Scientist: The target is a glutathione S-transferase from the plant subfamily Crotonoideae, possibly just one domain of it, and the binder is a nanobody of 125 residues.

The target sequence is: MQLFELGRKIWATKGEEQEAAKQGFIESLKLLEGELGEKPFFGGENLGYVDVALVPFYSWFYAYEVCGNFSIEAECPKLIEWAKRCLAKESVFNSLPDHKKVYGFMLELKKRFGIE

The starting nanobody is: QVQLQESGGGLVQPGGSLRLSCAASGLTFGTYAMGWFRQAPGKEREFVAMIIWMFGLTDYADSVKGRFTISRDNGKNTVYLQMDSLKPEDTAVYYCAATDAFEYKRLYKGEGLSWGQGTQVTVSS

Co-folded model of the target and the binder:
Amino acid sequence: MQLFELGRKIWATKGEEQEAAKQGFIESLKLLEGELGEKPFFGGENLGYVDVALVPFYSWFYAYEVCGNFSIEAECPKLIEWAKRCLAKESVFNSLPDHKKVYGFMLELKKRFGIE
Amino acid sequence: QVQLQESGGGLVQPGGSLRLSCAASGLTFGTYAMGWFRQAPGKEREFVAMIIWMFGLTDYADSVKGRFTISRDNGKNTVYLQMDSLKPEDTAVYYCAATDAFEYKRLYKGEGLSWGQGTQVTVSS
């Protein structure tokens, strides 16, 4: 299941659907954490295509944690460290919105589209 | 740089259906809002429908609610407009448009968008 769809269900739904999405999201991240293993990046010693494709999800983690009342860092600490390593690269840092901008955008969407 | 290509236009009788497609390239995956506009002869280009890609959030012009459905294909960077119960008043060139998701409100204004070339839809007996 795609991470964006699971993430959407975390912030845009409640109850059983939200809980299933949280579980599926964490399961997917744990698989990625295992694939990362002891490598600093998915590309090995340097950023590769997989890192560039995945790191935008990190910008949404704060919104997901607030809406789902859970901690991604507690569940997947190696991925949090990985995301921070990616953000230490200036090109990555400059290309991603910060957590608060993403959270504000989510709140705007909830208001405009009537999402509780 | 986003590039958009519409397809699926044609001639159809009143009450008929058409499905338009908009293939997108140059998108940063999951970061765009996309929409459909139309322009009838002698009229200004007007908003028809929009989708915020990553969330599947949709909105419609009042004139097409209940008849048109915008959707996405996650596997192909493609947005569709299913047009049912077509009327002669729906005759227009239909344009696909895209913008950054954080700027999705541009889809209501018709300003600052990346545009496709358009596809003709004609509803006539």

What does the site look like?

Colleague: It is mostly helical. The target presents nonpolar side chains such as F4, W11, W60, F105, L109 and F113, along with the charged R8, K101, E108 and R112. The nanobody meets them with CDR2 and CDR3. Numbering runs sequentially along each chain, without an antibody scheme. All structures and binding effects here are computed, and none is measured.

Scientist: Let's compare each step with the parent, meaning the best design so far. Where does the nanobody replacement Y108F land?

Colleague: On par in the predictions, so the parent stays. Position 108 in CDR3 rests against the target's R112 with either ring, and the variant adds a salt bridge from the nanobody's D59 to that arginine. The tyrosine hydroxyl appears dispensable, though the new bridge brings no net gain.

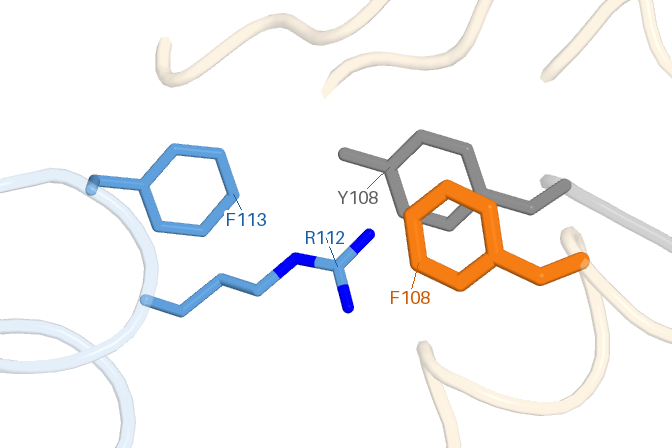
The nanobody's Y108F is shown near target R112 and F113, with the old side chain gray, the new one orange and target residues blue. These views use one predicted model apiece and draw its polar contacts as dashes; the text follows the consensus of the predictions, so the two can differ.

Scientist: Is the interaction likely to be reinforced by Y108W?

Colleague: No, it is predicted to be undermined. Tryptophan lies against the target's R112 just as tyrosine does, so the contacts don't explain the decline. The larger ring finds no new partner and may simply be harder to accommodate.

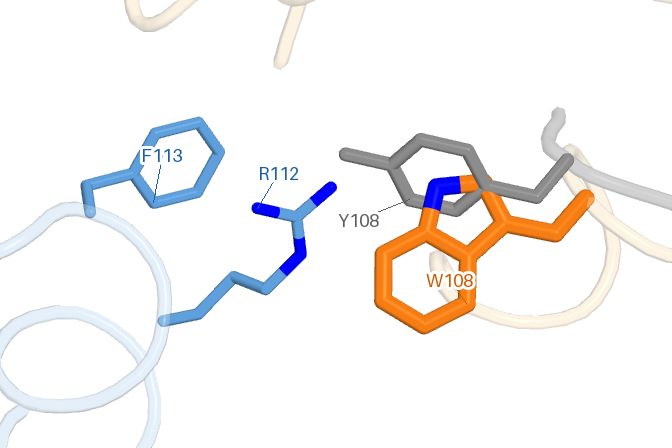
Y108W is shown with target R112 and F113.

Scientist: Is binding gained or reduced with Y104E?

Colleague: Greatly reduced, in the model. The parent's Y104, in CDR3, lies against the target's F105, E108, L109 and R112 and hydrogen-bonds to E108. With glutamate, no reliable binding arrangement emerges. It could in principle pair with R112, but it gives up the ring and would bring negative charge near E108.

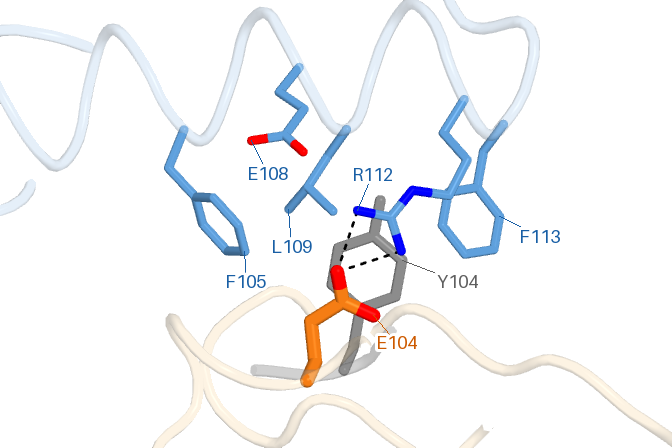
Y104E is shown with target F105, E108, L109, R112 and F113.

Scientist: Briefly, what does Y104P do to binding?

Colleague: The prediction is a severe impairment, and the nanobody can't be placed with confidence. Proline has neither tyrosine's reach across the target helix nor a hydroxyl for E108. It also restricts the backbone, which might disturb CDR3.

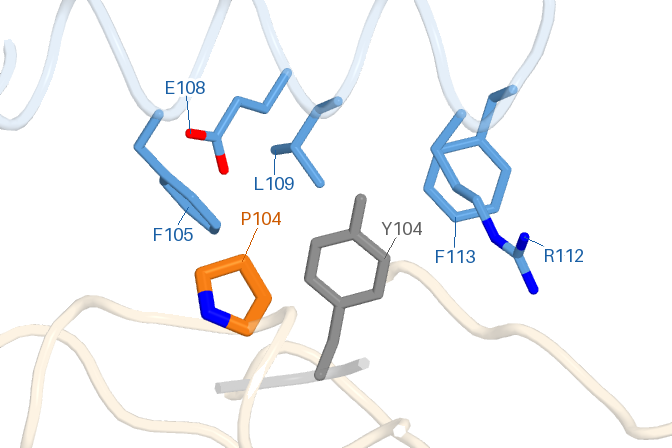
Y104P is shown beside target F105, E108, L109, R112 and F113.

Scientist: Is A101W likely to be harmful?

Colleague: No, it is predicted to be beneficial, and this variant becomes the parent. Alanine at this CDR3 position only grazes the target's F105. Tryptophan settles against F105 and extends to F4 and W60. My inference is that alanine leaves room beside this aromatic cluster, and the broad indole ring fills it, burying nonpolar surface on both partners.

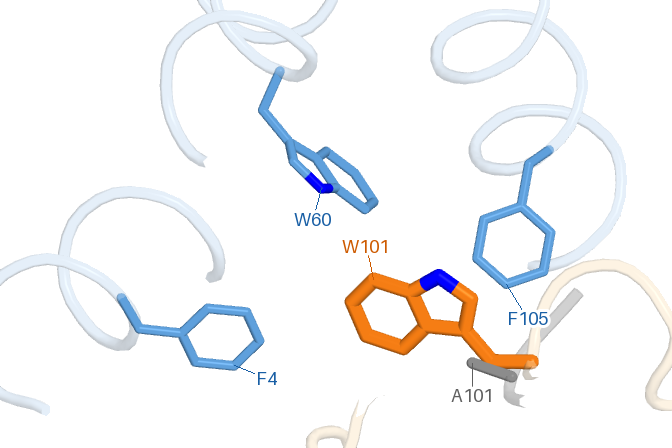
A101W is shown with target F4, W60 and F105.

Scientist: I'm tempted to drop Y104D from the panel. Would that mean missing a better binder?

Colleague: No, drop it; computed binding declines sharply. In the new parent, Y104 still covers the target's F105, E108, L109 and R112, although the hydrogen bond is absent from this model. Aspartate yields no trustworthy complex. Like glutamate, it offers a carboxylate where the tyrosine ring covers nonpolar surface, and it is shorter still.

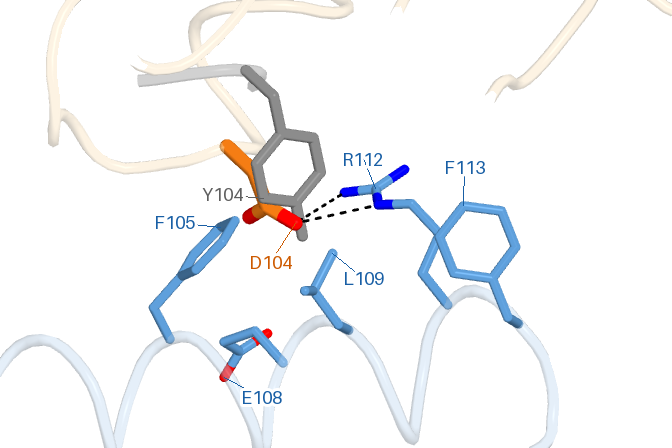
Y104D is shown among target F105, E108, L109, R112 and F113.

Scientist: Where does F55W land relative to the parent?

Colleague: Below it, by prediction. F55 in CDR2 nestles among the target's F4, R8, W11, W60 and L109. Tryptophan keeps the others but loses F4. The space seems to suit a plain phenyl ring, and a larger one may have to sit differently.

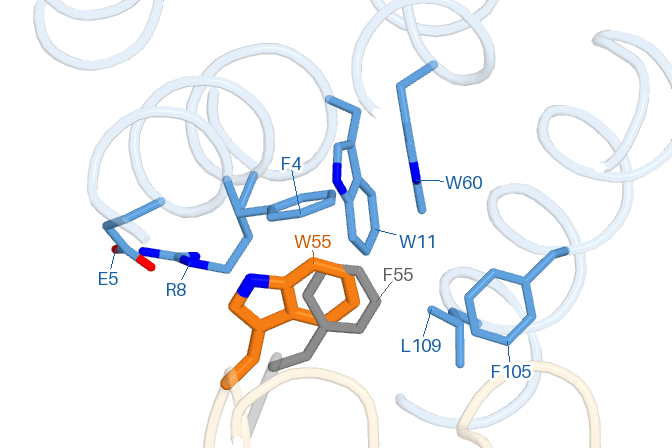
F55W is shown with target F4, E5, R8, W11, W60, F105 and L109.

Scientist: Would Y104G be likely to strengthen the interaction?

Colleague: No, it is expected to weaken it badly, and the modelled placement becomes unreliable. Glycine removes the side chain that spans the target's F105, E108, L109 and R112, and may loosen the loop too. It adds no charge, so repulsion alone can't account for the losses at this position.

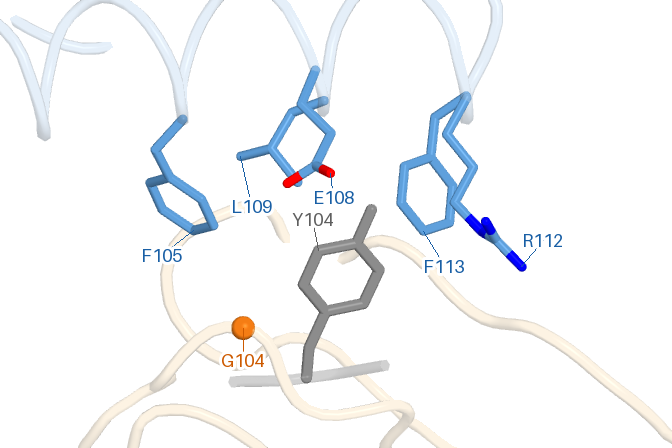
The Y104G variant is laid onto the parent's pose, with target F105, E108, L109, R112 and F113.

Scientist: Do we gain or lose binding with F55Y?

Colleague: We lose a great deal of predicted binding. Phenylalanine fits against the target's F4, R8, W11, W60 and L109, whereas tyrosine gives no dependable arrangement. The only addition is a hydroxyl. It might clash, or be buried without a hydrogen-bond partner, but there are no reliable new contacts to settle that.

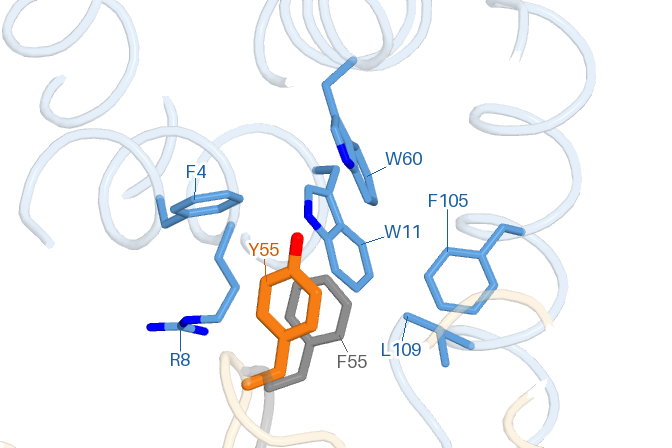
F55Y is shown with target F4, R8, W11, W60, F105 and L109.

Scientist: What about F102Q and binding?

Colleague: It impairs modelled binding heavily. F102 in CDR3 sits against the target's P97, K101, V102 and F105, while glutamine merely brushes F105. The nanobody also shifts, and its Y104 loses contact with the target's E108. A flexible polar amide is probably a poor substitute for a ring on this largely nonpolar patch, and the ring may help hold the nanobody in position.

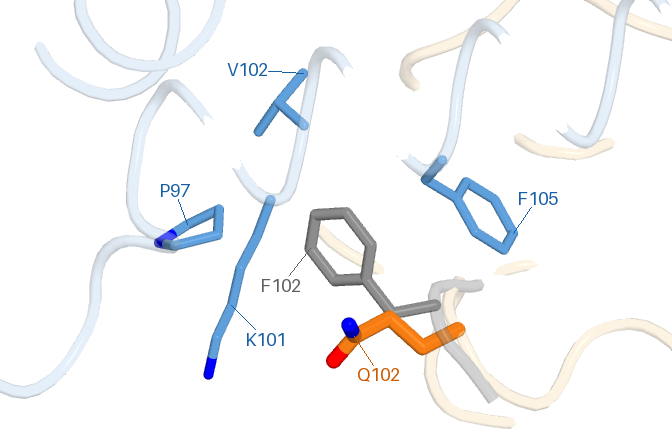
F102Q is shown with target P97, K101, V102 and F105.

Scientist: Is Y104L likely to do harm?

Colleague: Yes, the predicted harm is large. Tyrosine's contacts with the target's F105, E108, L109 and R112 give way to a complex too uncertain to interpret. Leucine is hydrophobic, so that property alone seems insufficient. Together with the earlier replacements here, this suggests a need for tyrosine's long, flat shape, perhaps with its hydroxyl.

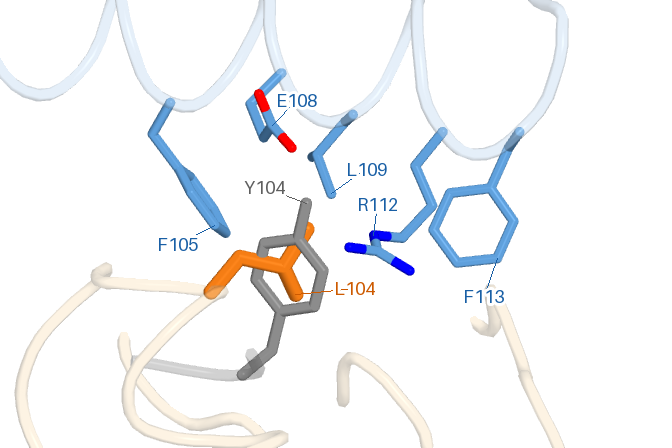
Y104L is shown next to target F105, E108, L109, R112 and F113.

Scientist: If I leave W101V off the panel, do I miss a better binder?

Colleague: No, leave it off; predicted binding falls. Valine keeps the contact with the target's F105 but gives up F4 and W60, which it is presumably too short to reach.

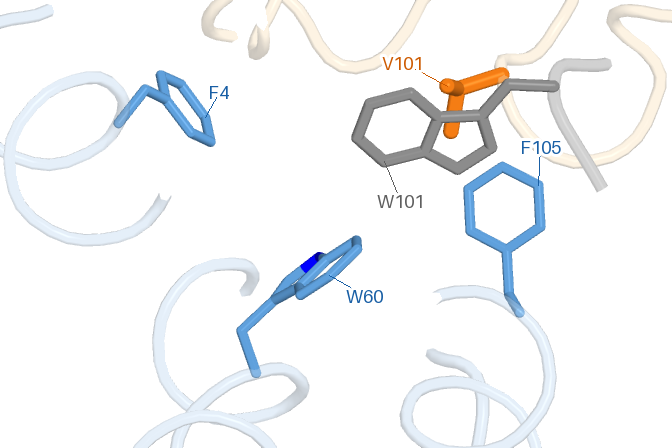
W101V is shown with target F4, W60 and F105.

Scientist: And where does W101I stand against the parent?

Colleague: Below it in the calculations. Isoleucine likewise holds the target's F105 without F4 or W60, and the nanobody's L57 also loses contact with the target's L109. Alanine, valine and isoleucine all fall short of tryptophan, which supports the idea that spanning the aromatic cluster is what counts.

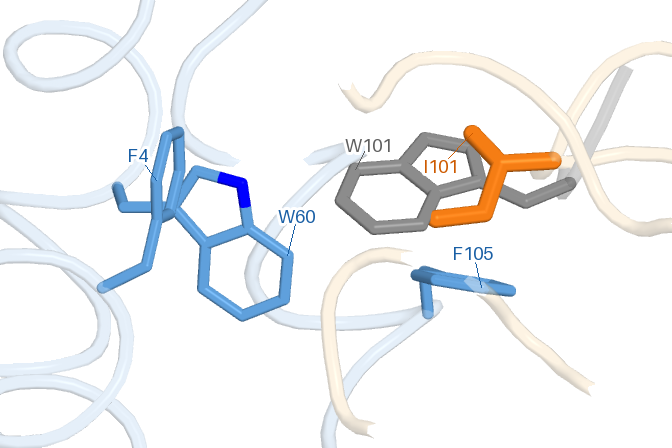
W101I is shown beside target F4, W60 and F105.

Scientist: Is L57K likely to reinforce the interaction?

Colleague: No, it is predicted to undermine it severely. L57 in CDR2 lies on the target's L109, F113 and I115, and with lysine the model finds no convincing way to bind. Those partners are all hydrophobic, so a charged amine would probably lose water without compensation. The target's nearby R112 could repel it as well.

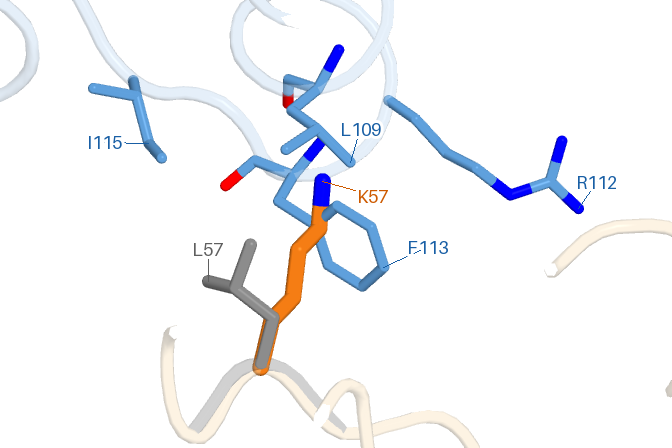
The L57K variant is laid onto the parent's pose, with target L109, R112, F113 and I115.

Scientist: Is binding gained or reduced with M54A?

Colleague: Gained, according to the prediction, so this becomes the parent and carries W101 with it. Methionine and alanine at this CDR2 position both touch the target's F4, so the contacts don't explain the gain. M54 also touches the target's W60 in the starting design, but no longer does once W101 is there. Perhaps the long, flexible side chain has become surplus, and alanine keeps the F4 contact with less crowding.

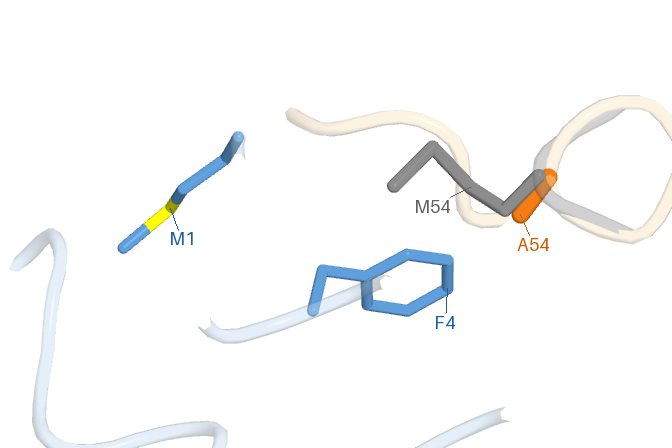
M54A is shown with target M1 and F4.

Scientist: Briefly, how does F102H affect binding?

Colleague: It is predicted to impair it greatly. Histidine stays on the target's F105 but loses the contacts that phenylalanine makes with P97, K101 and V102. It is aromatic, yet smaller and more polar. As with glutamine, the likely problem is poor coverage of a nonpolar patch.

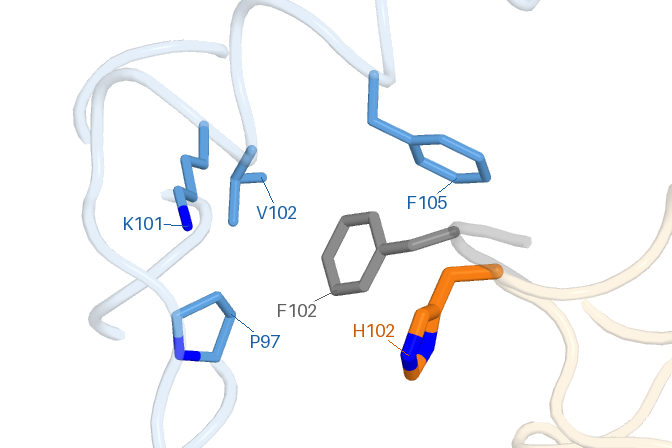
F102H is shown with target P97, K101, V102 and F105.

Scientist: Is Y108F likely to be harmful in this parent?

Colleague: No, it is predicted to be about neutral, and the parent stays. Either ring rests on the target's R112. In the variant, the nanobody's D59 forms a salt bridge with R112, its Y104 reaches the target's F113, and its K105 is no longer close to the like charge of R112. These changes sound favorable, but they add up to no clear computed advantage.

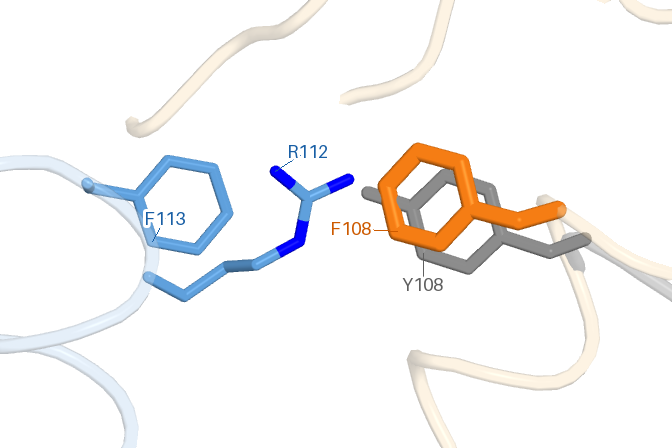
Y108F is shown with target R112 and F113.

Scientist: Which design comes out best overall?

Colleague: The one carrying A101W and M54A. Its predicted binding is far better than that of the start, although the modelled interface is only moderately confident.

Its sequence is: QVQLQESGGGLVQPGGSLRLSCAASGLTFGTYAMGWFRQAPGKEREFVAMIIWAFGLTDYADSVKGRFTISRDNGKNTVYLQMDSLKPEDTAVYYCAATDWFEYKRLYKGEGLSWGQGTQVTVSS

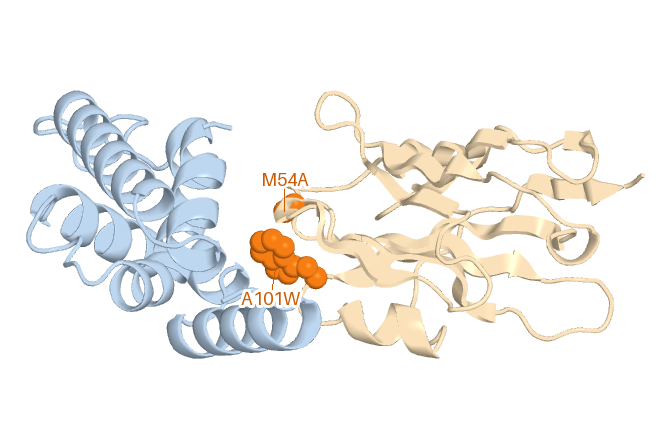
The whole final complex is shown with the target pale blue, the nanobody pale orange and the side chains that differ from the start as orange spheres.

Scientist: So what does this target want from a binder?

Colleague: The predictions favor broad nonpolar coverage, with a particular shape at each position. In CDR3, they favor tryptophan at 101 to span the target's F4, W60 and F105, and phenylalanine at 102 against P97, K101, V102 and F105. Tyrosine at 104 covers F105, E108, L109 and R112, and hydrogen-bonds to E108 in the final model. At 108, tyrosine and phenylalanine serve about equally against R112.

In CDR2, they favor a small alanine at 54, phenylalanine at 55 among the target's F4, R8, W11, W60 and L109, and leucine at 57 on L109, F113 and I115. The nanobody's M50 and I52 also touch F113, and its K105 forms a salt bridge with E108, but no step tests those positions.

The predictions argue against valine or isoleucine at 101, polar substitutes at 102, acidic or other nonaromatic residues at 104, and lysine at 57. They also disfavor tryptophan at 55 or 108, and even an added hydroxyl at 55. Extra bulk looks useful only where it reaches more of the target, as it does at 101.